# Antibody variants against a bacterial hydrolase

Target, a bacterial hydrolase: MRHPCPCCEFLTFDESPPGTFEICPVCGWEDDDAQFRDPTYDGGANSVSLEQARINFVTIGAVDKKFLNSVREPFVEEIPD

Starting antibody Fv: VH: QVQLQESGPGLVKPSETLSLTCTVSGFTRTFFLVHWVRQAPGKGLEWLGVIDTSGVTYYNTPFTSRLTISVDTSKNQFSLKLSSVTAADTAVYYCARLAYPHDVHWGQGTLVTVSS VL: EIVLTQSPDFQSVTPKEKVTITCRASQSAIDNLHWYQQKPDQSPKLLIKHASTLESGIPSRFSGSGSGTDFTLTINSLEAEDAATYYCQQNYELQLTFGQGTKLEIK

Folding the sequences together gives this model.
Amino acid sequence: MRHPCPCCEFLTFDESPPGTFEICPVCGWEDDDAQFRDPTYDGGANSVSLEQARINFVTIGAVDKKFLNSVREPFVEEIPD
Amino acid sequence: QVQLQESGPGLVKPSETLSLTCTVSGFTRTFFLVHWVRQAPGKGLEWLGVIDTSGVTYYNTPFTSRLTISVDTSKNQFSLKLSSVTAADTAVYYCARLAYPHDVHWGQGTLVTVSS
Amino acid sequence: EIVLTQSPDFQSVTPKEKVTITCRASQSAIDNLHWYQQKPDQSPKLLIKHASTLESGIPSRFSGSGSGTDFTLTINSLEAEDAATYYCQQNYELQLTFGQGTKLEIK
Repeated sequence: MRHPCPCCEFLTFDESPPGTFEICPVCGWEDDDAQFRDPTYDGGANSVSLEQARINFVTIGAVDKKFLNSVREPFVEEIPD
Repeated sequence: QVQLQESGPGLVKPSETLSLTCTVSGFTRTFFLVHWVRQAPGKGLEWLGVIDTSGVTYYNTPFTSRLTISVDTSKNQFSLKLSSVTAADTAVYYCARLAYPHDVHWGQGTLVTVSS
Repeated sequence: EIVLTQSPDFQSVTPKEKVTITCRASQSAIDNLHWYQQKPDQSPKLLIKHASTLESGIPSRFSGSGSGTDFTLTINSLEAEDAATYYCQQNYELQLTFGQGTKLEIK
């Protein structure tokens, strides 16, 4: 069973956030427990907060522009309902 | 299906505040953005700013002193207020989801005329 | 700010002609460049996303190419219904920008 990424909501995680340390291949978000629980915290595994990452993804296509060349479109099975 | 619809007065007097509402329906995500874009008659598209479902905003630099974008999540309504308007603010105003990937939706637009 | 400059501003074209519209970015947008069509009194309609990907439901006569700073929209066999204004838009930065537009009219 796949689980939604906290940032982009596509079903890219093998285990349910938080605390998985998985990296979403679609948006580039790394699951960080502190940033999951406090979406405004920008001092964790990601250089941007979860709040900022969500805006970045739906605007530019990745959590940070440095990942734009490495992220991919979601597969059909990763798209929720 | 995602739908956006702008509403508000079509006529605003100079120096007053232009106020518009965008009602969003048909979306399945818990987080999304609403962009505001305007187009003066015969002119191009001008991005004004964006707000997310948590109320976080970003404004186009020339508008930071006059523009307020807000959200009422209980009504799925997004509001735009532009203060101290002049004739240069006459335009069709759009709310839009310009999200990538696969989620571009524009409202039909509403003309606002600034005139005495 | 990434400034997008389109060329030409206006073109009068004959049906069945090939039409090329360019968009130049003031700095690289990689492939975060999209093309919209806008007909009079209508909202903009997405044609091409990510420089070259045709949006679902858009006729195959439309195509896009380019990356970095130089982008092209091509209409291979123009039809009368293609009379519209065309805009490029970048989302490489959070402050979104549009090109100034290219108006196509049919002879």

None of these antibodies has been made or tested; all structures and binding effects are predictions. HC and LC mark residues of the binder's heavy and light chains, each numbered sequentially.

The site centres on a target helix bearing Ile55, Val58, Thr59 and Ile60, which offers nonpolar surface and backbone hydrogen-bond partners. Neighbouring target loops contribute Phe10 and the acidic Glu9 and Glu73. Each step mutates the template, the best design so far.

## HC His102 to Tyr, LC Asn32 to Phe

HC His102 hydrogen-bonds to target Glu73, and LC Asn32 to the target backbone at Ile60. With both mutated, the variant ranks far lower and has no reliable pose. Phenylalanine cannot replace the asparagine's hydrogen bond, which may contribute.

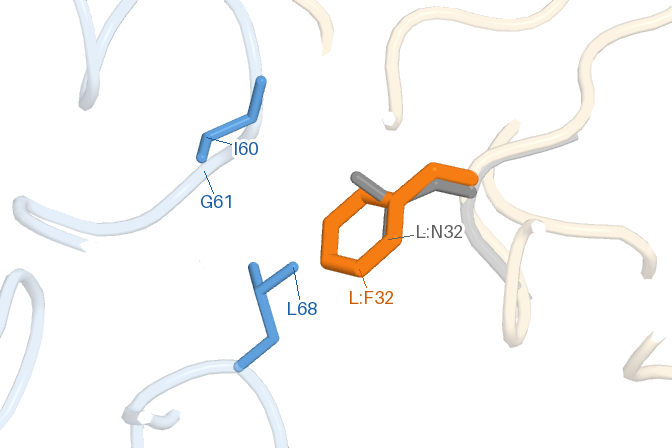
LC Asn32 to Phe near target Ile60, Gly61 and Leu68, with the old side chain gray, the new orange and target residues blue. Dashes in these pictures mark polar contacts in a single prediction; the description keeps to bonds found in a majority of the models.

## HC Tyr100 to Lys, LC Asn32 to Ser

HC Tyr100 touches target Gly61, hydrogen-bonds to Glu73 and pairs backbones with Val58, while LC Asn32 bonds to target Ile60. Predicted binding is much worse. No convincing complex emerges, perhaps because lysine lacks the ring's packing surface or serine the amide's reach.

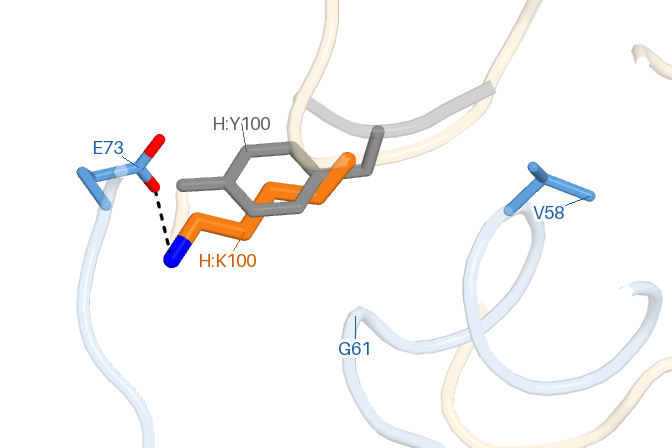
HC Tyr100 to Lys, with target Val58, Gly61 and Glu73.

## HC Arg29 to Val

The arginine lies against target Phe10 and hydrogen-bonds to the Cys8 backbone. Valine comes out far behind in the prediction. Its placement is uncertain, but the short, nonpolar side chain plausibly gives up these contacts without compensation.

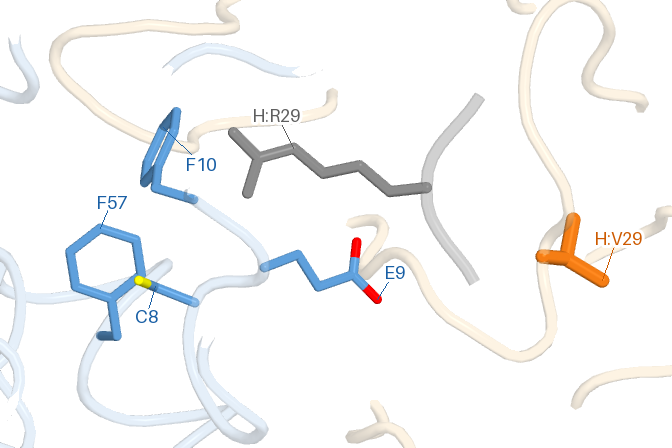
HC Arg29 to Val beside target Cys8, Glu9 and Phe10.

## HC Leu33 to Arg, LC Asn91 to Leu

HC Leu33 covers target Ile55 and Val58; LC Asn91 hydrogen-bonds to the target's Thr59 backbone. The mutations are expected to reduce affinity sharply, and the binding geometry is unresolved. Either a charge against nonpolar surface or the missing amide could be responsible.

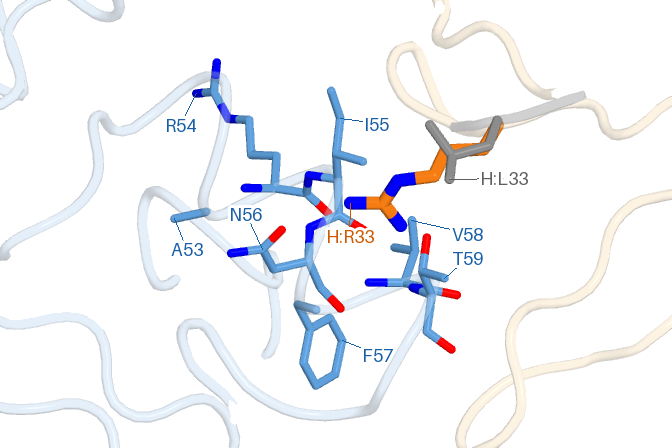
HC Leu33 to Arg at the target helix around Ile55 and Val58.

## HC Arg29 to Met, LC Glu93 to Trp

HC Arg29 engages target Cys8 and Phe10, whereas LC Glu93 only grazes target Thr59, Ile60 and Lys65. This pair ranks far lower and cannot be placed reliably. The lost arginine and the added bulk are both possible causes.

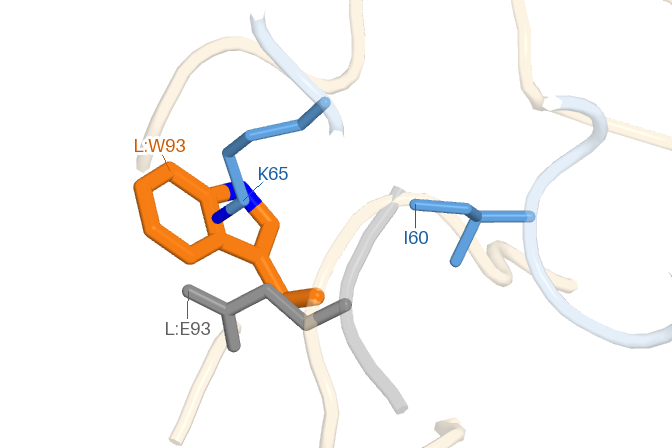
LC Glu93 to Trp near target Ile60 and Lys65.

## HC Tyr58 to Asp, HC His102 to Leu

HC Tyr58 brushes target Gln52 and Ile55, and HC His102 bonds to target Glu73. The ranking is essentially unchanged, so the template stays. HC Asp58 finds no lasting partner, but HC Leu102 rests on target Phe10 and Ile79, suggesting that nonpolar packing offsets lost polar contact.

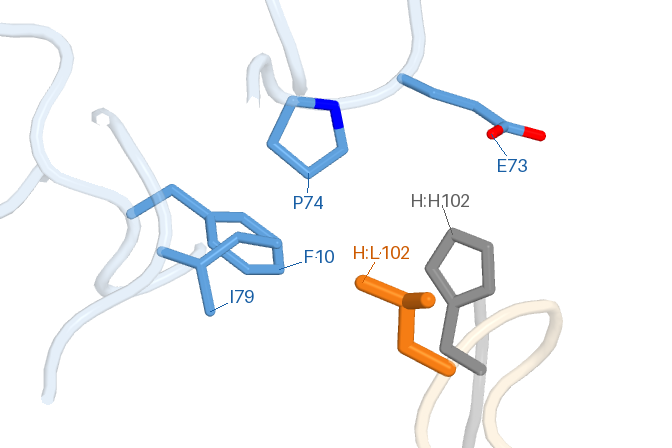
HC His102 to Leu among target Phe10, Glu73, Pro74 and Ile79.

## HC Ser54 to Arg, LC Leu96 to Trp

HC Ser54 has no regular target partner, and LC Leu96 scarcely reaches target Thr59. The variant is predicted to bind better and becomes the template.

In a shifted pose, HC Arg54 forms a salt bridge with target Glu9 and hydrogen-bonds to the Cys7 backbone, while LC Trp96 bonds to the target's Thr59 backbone. These longer donors seem to span gaps, together outweighing repulsion from nearby target Arg54 and the hydrogen bonds lost by HC Arg29 and Thr30.

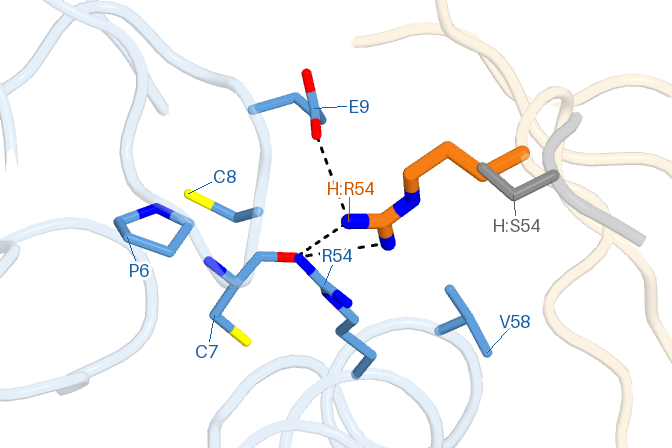
HC Ser54 to Arg, with target Cys7, Glu9 and Arg54.

## HC Arg29 to His, HC His102 to Leu

HC Arg29 now leans on target Ile79, and HC His102 only skims target Glu73. The double mutant falls far behind in the prediction, without a dependable pose. HC Leu102 is tolerated in an earlier background, which points tentatively to position 29.

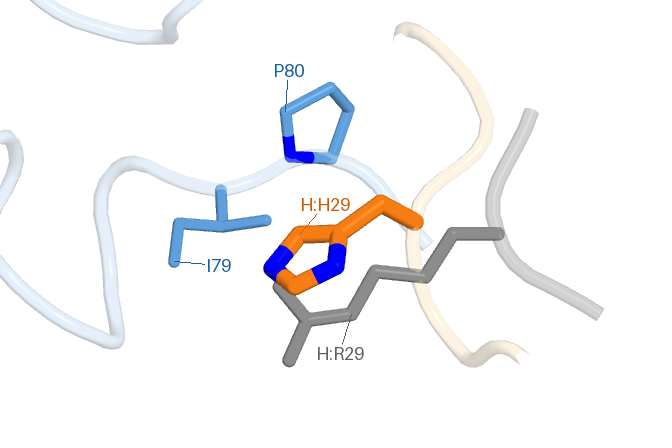
HC Arg29 to His beside target Ile79 and Pro80.

## LC Ile30 to Tyr, LC Asn32 to Tyr

LC Ile30 grazes target Asn69; LC Asn32 touches target Leu68 and bonds to the Ile60 backbone. Expected affinity drops steeply. No trustworthy arrangement is found, and two added rings may crowd this edge.

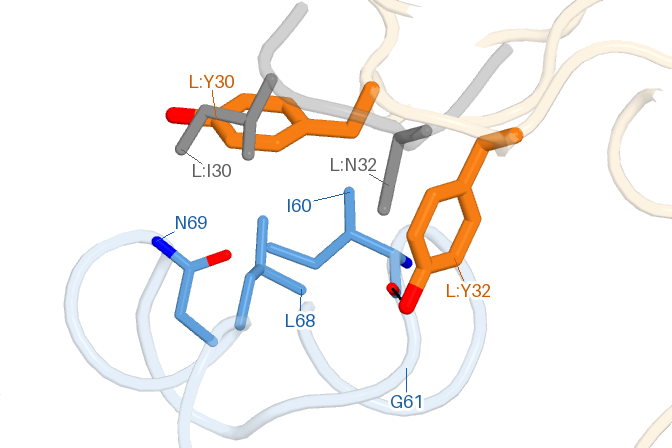
LC Ile30 and Asn32 to Tyr near target Ile60, Leu68 and Asn69.

## HC Arg29 to Tyr

The arginine's contact is with target Ile79. Tyrosine ranks far higher and is carried forward.

The ring itself hardly meets target Ile79. Instead the pose moves, bringing HC Phe31 onto target Arg54 and Val58, and HC Leu33 onto target Ile55. The benefit is probably indirect, through better seating of this loop on the helix.

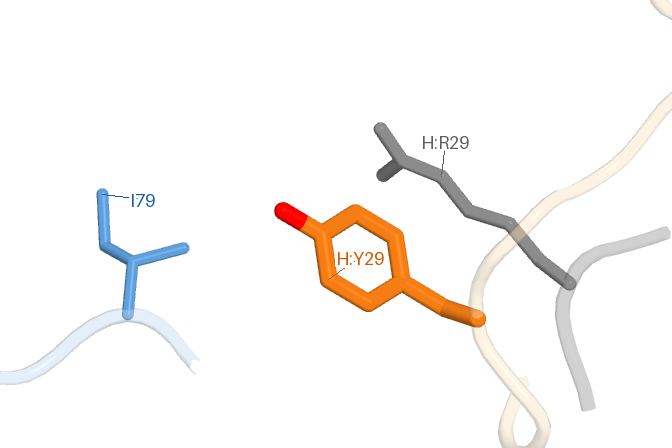
HC Arg29 to Tyr, with target Ile79.

## HC Val56 to Lys, LC Asn91 to Gln

HC Val56 sits against target Glu51 and Ile55, and LC Asn91 bonds to the target's Thr59 backbone. The prediction is about level, and the template is retained. Glutamine preserves the amide's hydrogen bond. Lysine makes only glancing contact, possibly balanced by HC Pro101 settling onto target Val58 and Ile60.

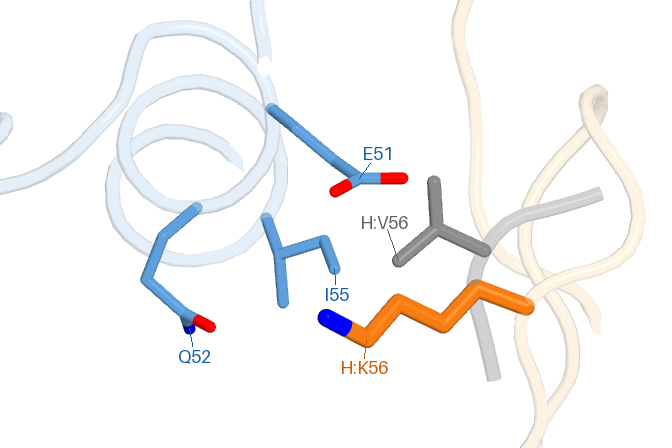
HC Val56 to Lys near target Glu51, Gln52 and Ile55.

## HC Ala99 to Thr, HC Tyr100 to Pro

HC Ala99 brushes target Val58, while HC Tyr100 nestles among target Phe10, Phe57 and Pro74. The variant is predicted to bind far worse, with its orientation undetermined. Proline removes aromatic packing and restricts the backbone, a likely cost, though threonine may also matter.

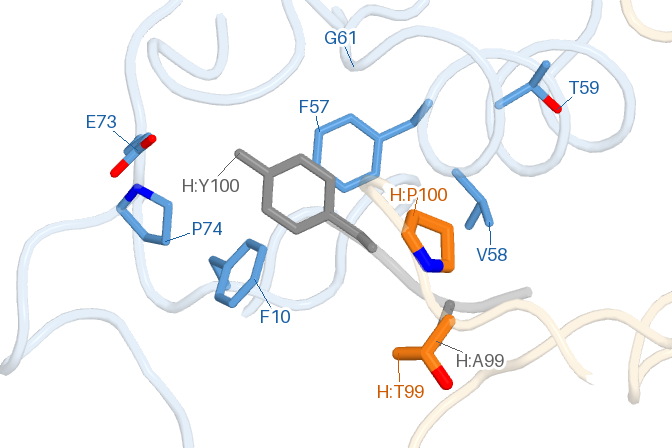
HC Ala99 to Thr and Tyr100 to Pro, with target Phe10, Phe57, Val58 and Pro74.

## HC Asp52 to Ile

The aspartate lies against target Ile55. Isoleucine ranks much lower. It keeps that contact, but HC Val56 loses target Glu51 and Ile55. Aspartate may help shape its loop, a role that extra hydrophobicity would not replace.

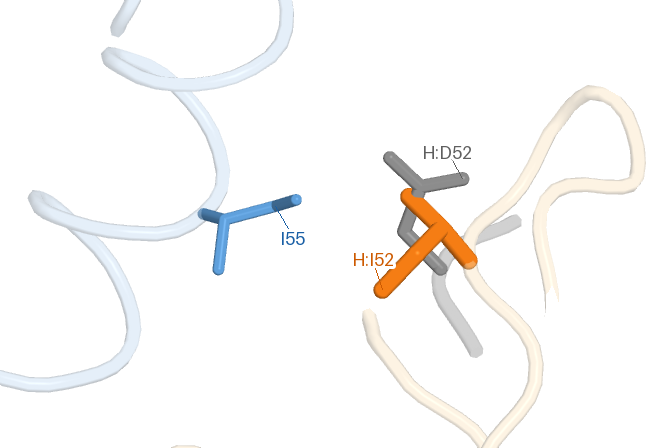
HC Asp52 to Ile beside target Ile55.

## HC Ala99 to Ile, LC Asn32 to Tyr

HC Ala99 lightly touches target Val58, and LC Asn32 now bonds to the target's Thr59 backbone. The mutations are expected to reduce affinity greatly. LC Tyr32 contacts target Ile60 and bonds to its backbone, but the pose shifts and HC Leu33 and Asp52 leave target Ile55. Added bulk may displace the heavy chain.

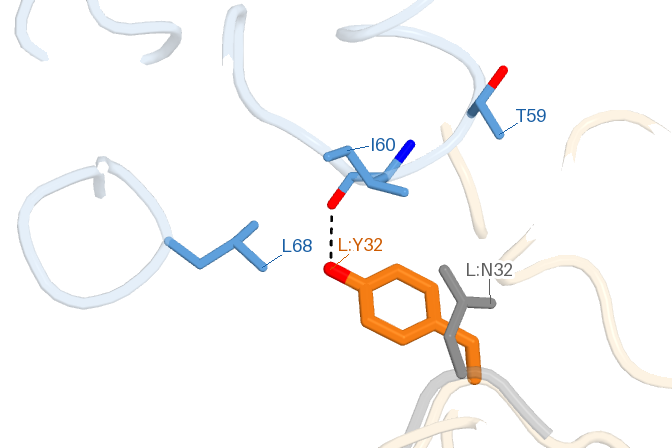
LC Asn32 to Tyr, with target Thr59, Ile60 and Leu68.

## HC Tyr29 to His

The tyrosine makes marginal contact with target Ile79. Histidine comes out far behind in the prediction and yields no credible pose. So slight a contact does not explain the loss.

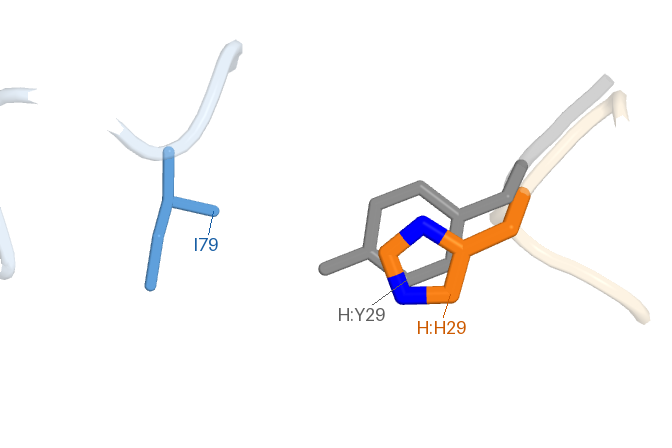
HC Tyr29 to His near target Ile79.

## HC Tyr29 to Ser, HC Leu33 to Val

HC Tyr29 grazes target Ile79, and HC Leu33 spans target Ile55 and Val58. This pair is expected to enhance affinity and gives the new template.

The pose shifts: HC Ser29 and the HC Thr30 backbone hydrogen-bond to the target backbone at Pro80. HC Val33 keeps target Val58, while HC Phe31 leaves the helix for target Cys8, Glu9 and Phe10. Smaller side chains may allow this reseating, although neither mutation is isolated.

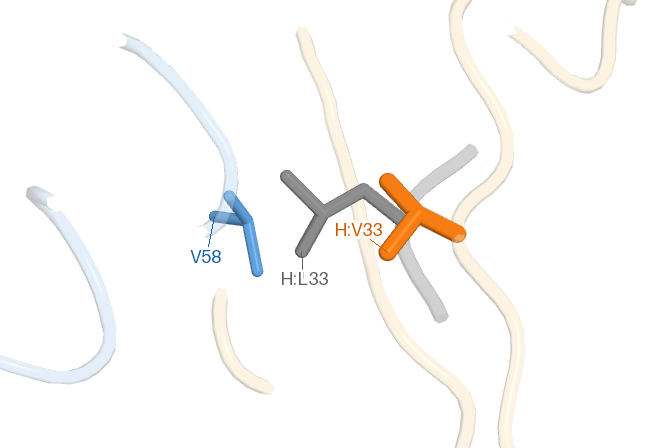
HC Leu33 to Val beside target Val58.

## HC Phe31 to Leu, HC His35 to Ile

HC Phe31 lies across target Cys8, Glu9 and Phe10; HC His35 just reaches target Val58. The variant ranks lower. Leucine retains only target Glu9, isoleucine has no persistent contact, and the altered pose loses the bonds to target Pro80. The broad ring probably helps hold its loop in place.

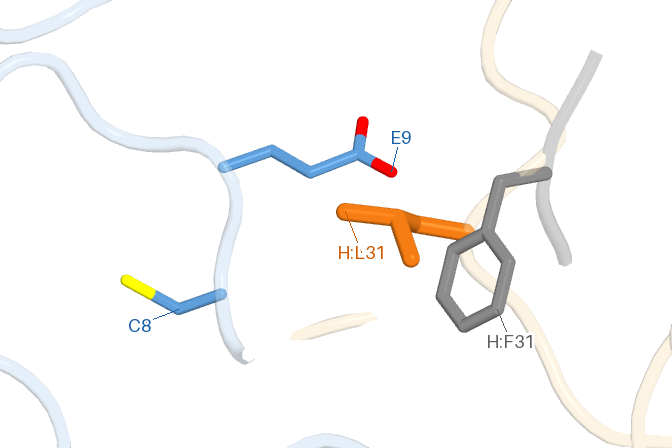
HC Phe31 to Leu, with target Cys8 and Glu9.

## LC Tyr92 to Lys

The tyrosine rests against target Lys65 and Leu68. Lysine is predicted to bind far worse. It makes no stable contact, and LC Ile30 also loses target Leu68. Lost ring packing and repulsion from target Lys65 are likely reasons.

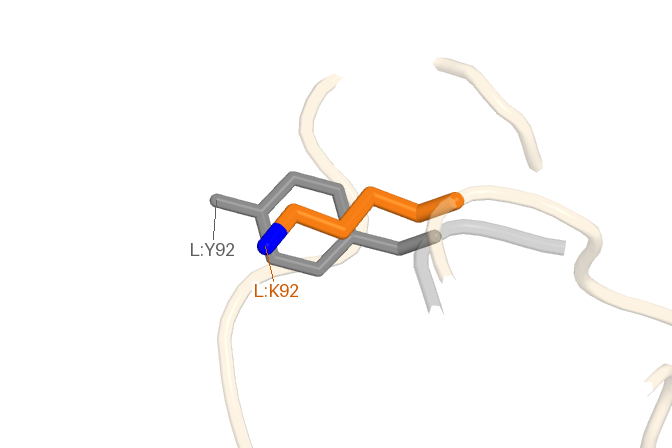
LC Tyr92 to Lys in close-up.

## The final design and what the target wants

The best design, ranked far above the start, carries HC Ser29, Val33 and Arg54 with LC Trp96: VH: QVQLQESGPGLVKPSETLSLTCTVSGFTSTFFVVHWVRQAPGKGLEWLGVIDTRGVTYYNTPFTSRLTISVDTSKNQFSLKLSSVTAADTAVYYCARLAYPHDVHWGQGTLVTVSS VL: EIVLTQSPDFQSVTPKEKVTITCRASQSAIDNLHWYQQKPDQSPKLLIKHASTLESGIPSRFSGSGSGTDFTLTINSLEAEDAATYYCQQNYELQWTFGQGTKLEIK

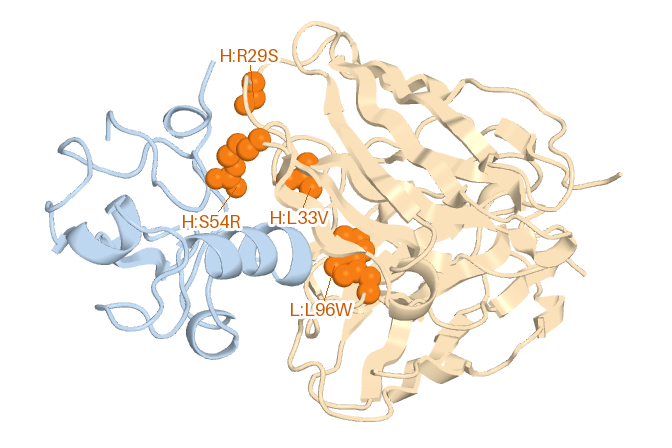
The final complex, with the target pale blue, the binder pale orange and side chains that differ from the start as orange spheres.

The predictions favor compact packing on target Ile55 and Val58, supplied by HC Val33, Val50 and Val56, with aspartate kept at HC 52. They also favor hydrogen-bond donors facing the target backbone at Thr59 and Ile60: LC Asn32, an amide at LC 91, and LC Trp96. HC Arg54, introduced alongside that tryptophan, complements target Glu9.

Aromatic rings are preferred on the flanks, with HC Phe31 and Tyr100 around target Phe10 and LC Tyr92 against target Lys65 and Leu68. HC 29 follows no simple size rule: tyrosine does well, as does serine paired with HC Val33, while valine and histidine fare poorly.

The clearest further changes to avoid are lysine at LC 92 and isoleucine at HC 52. Paired mutations also argue, less directly, against rings at LC 32, arginine at HC 33, extra bulk at HC 99 and replacing HC Tyr100.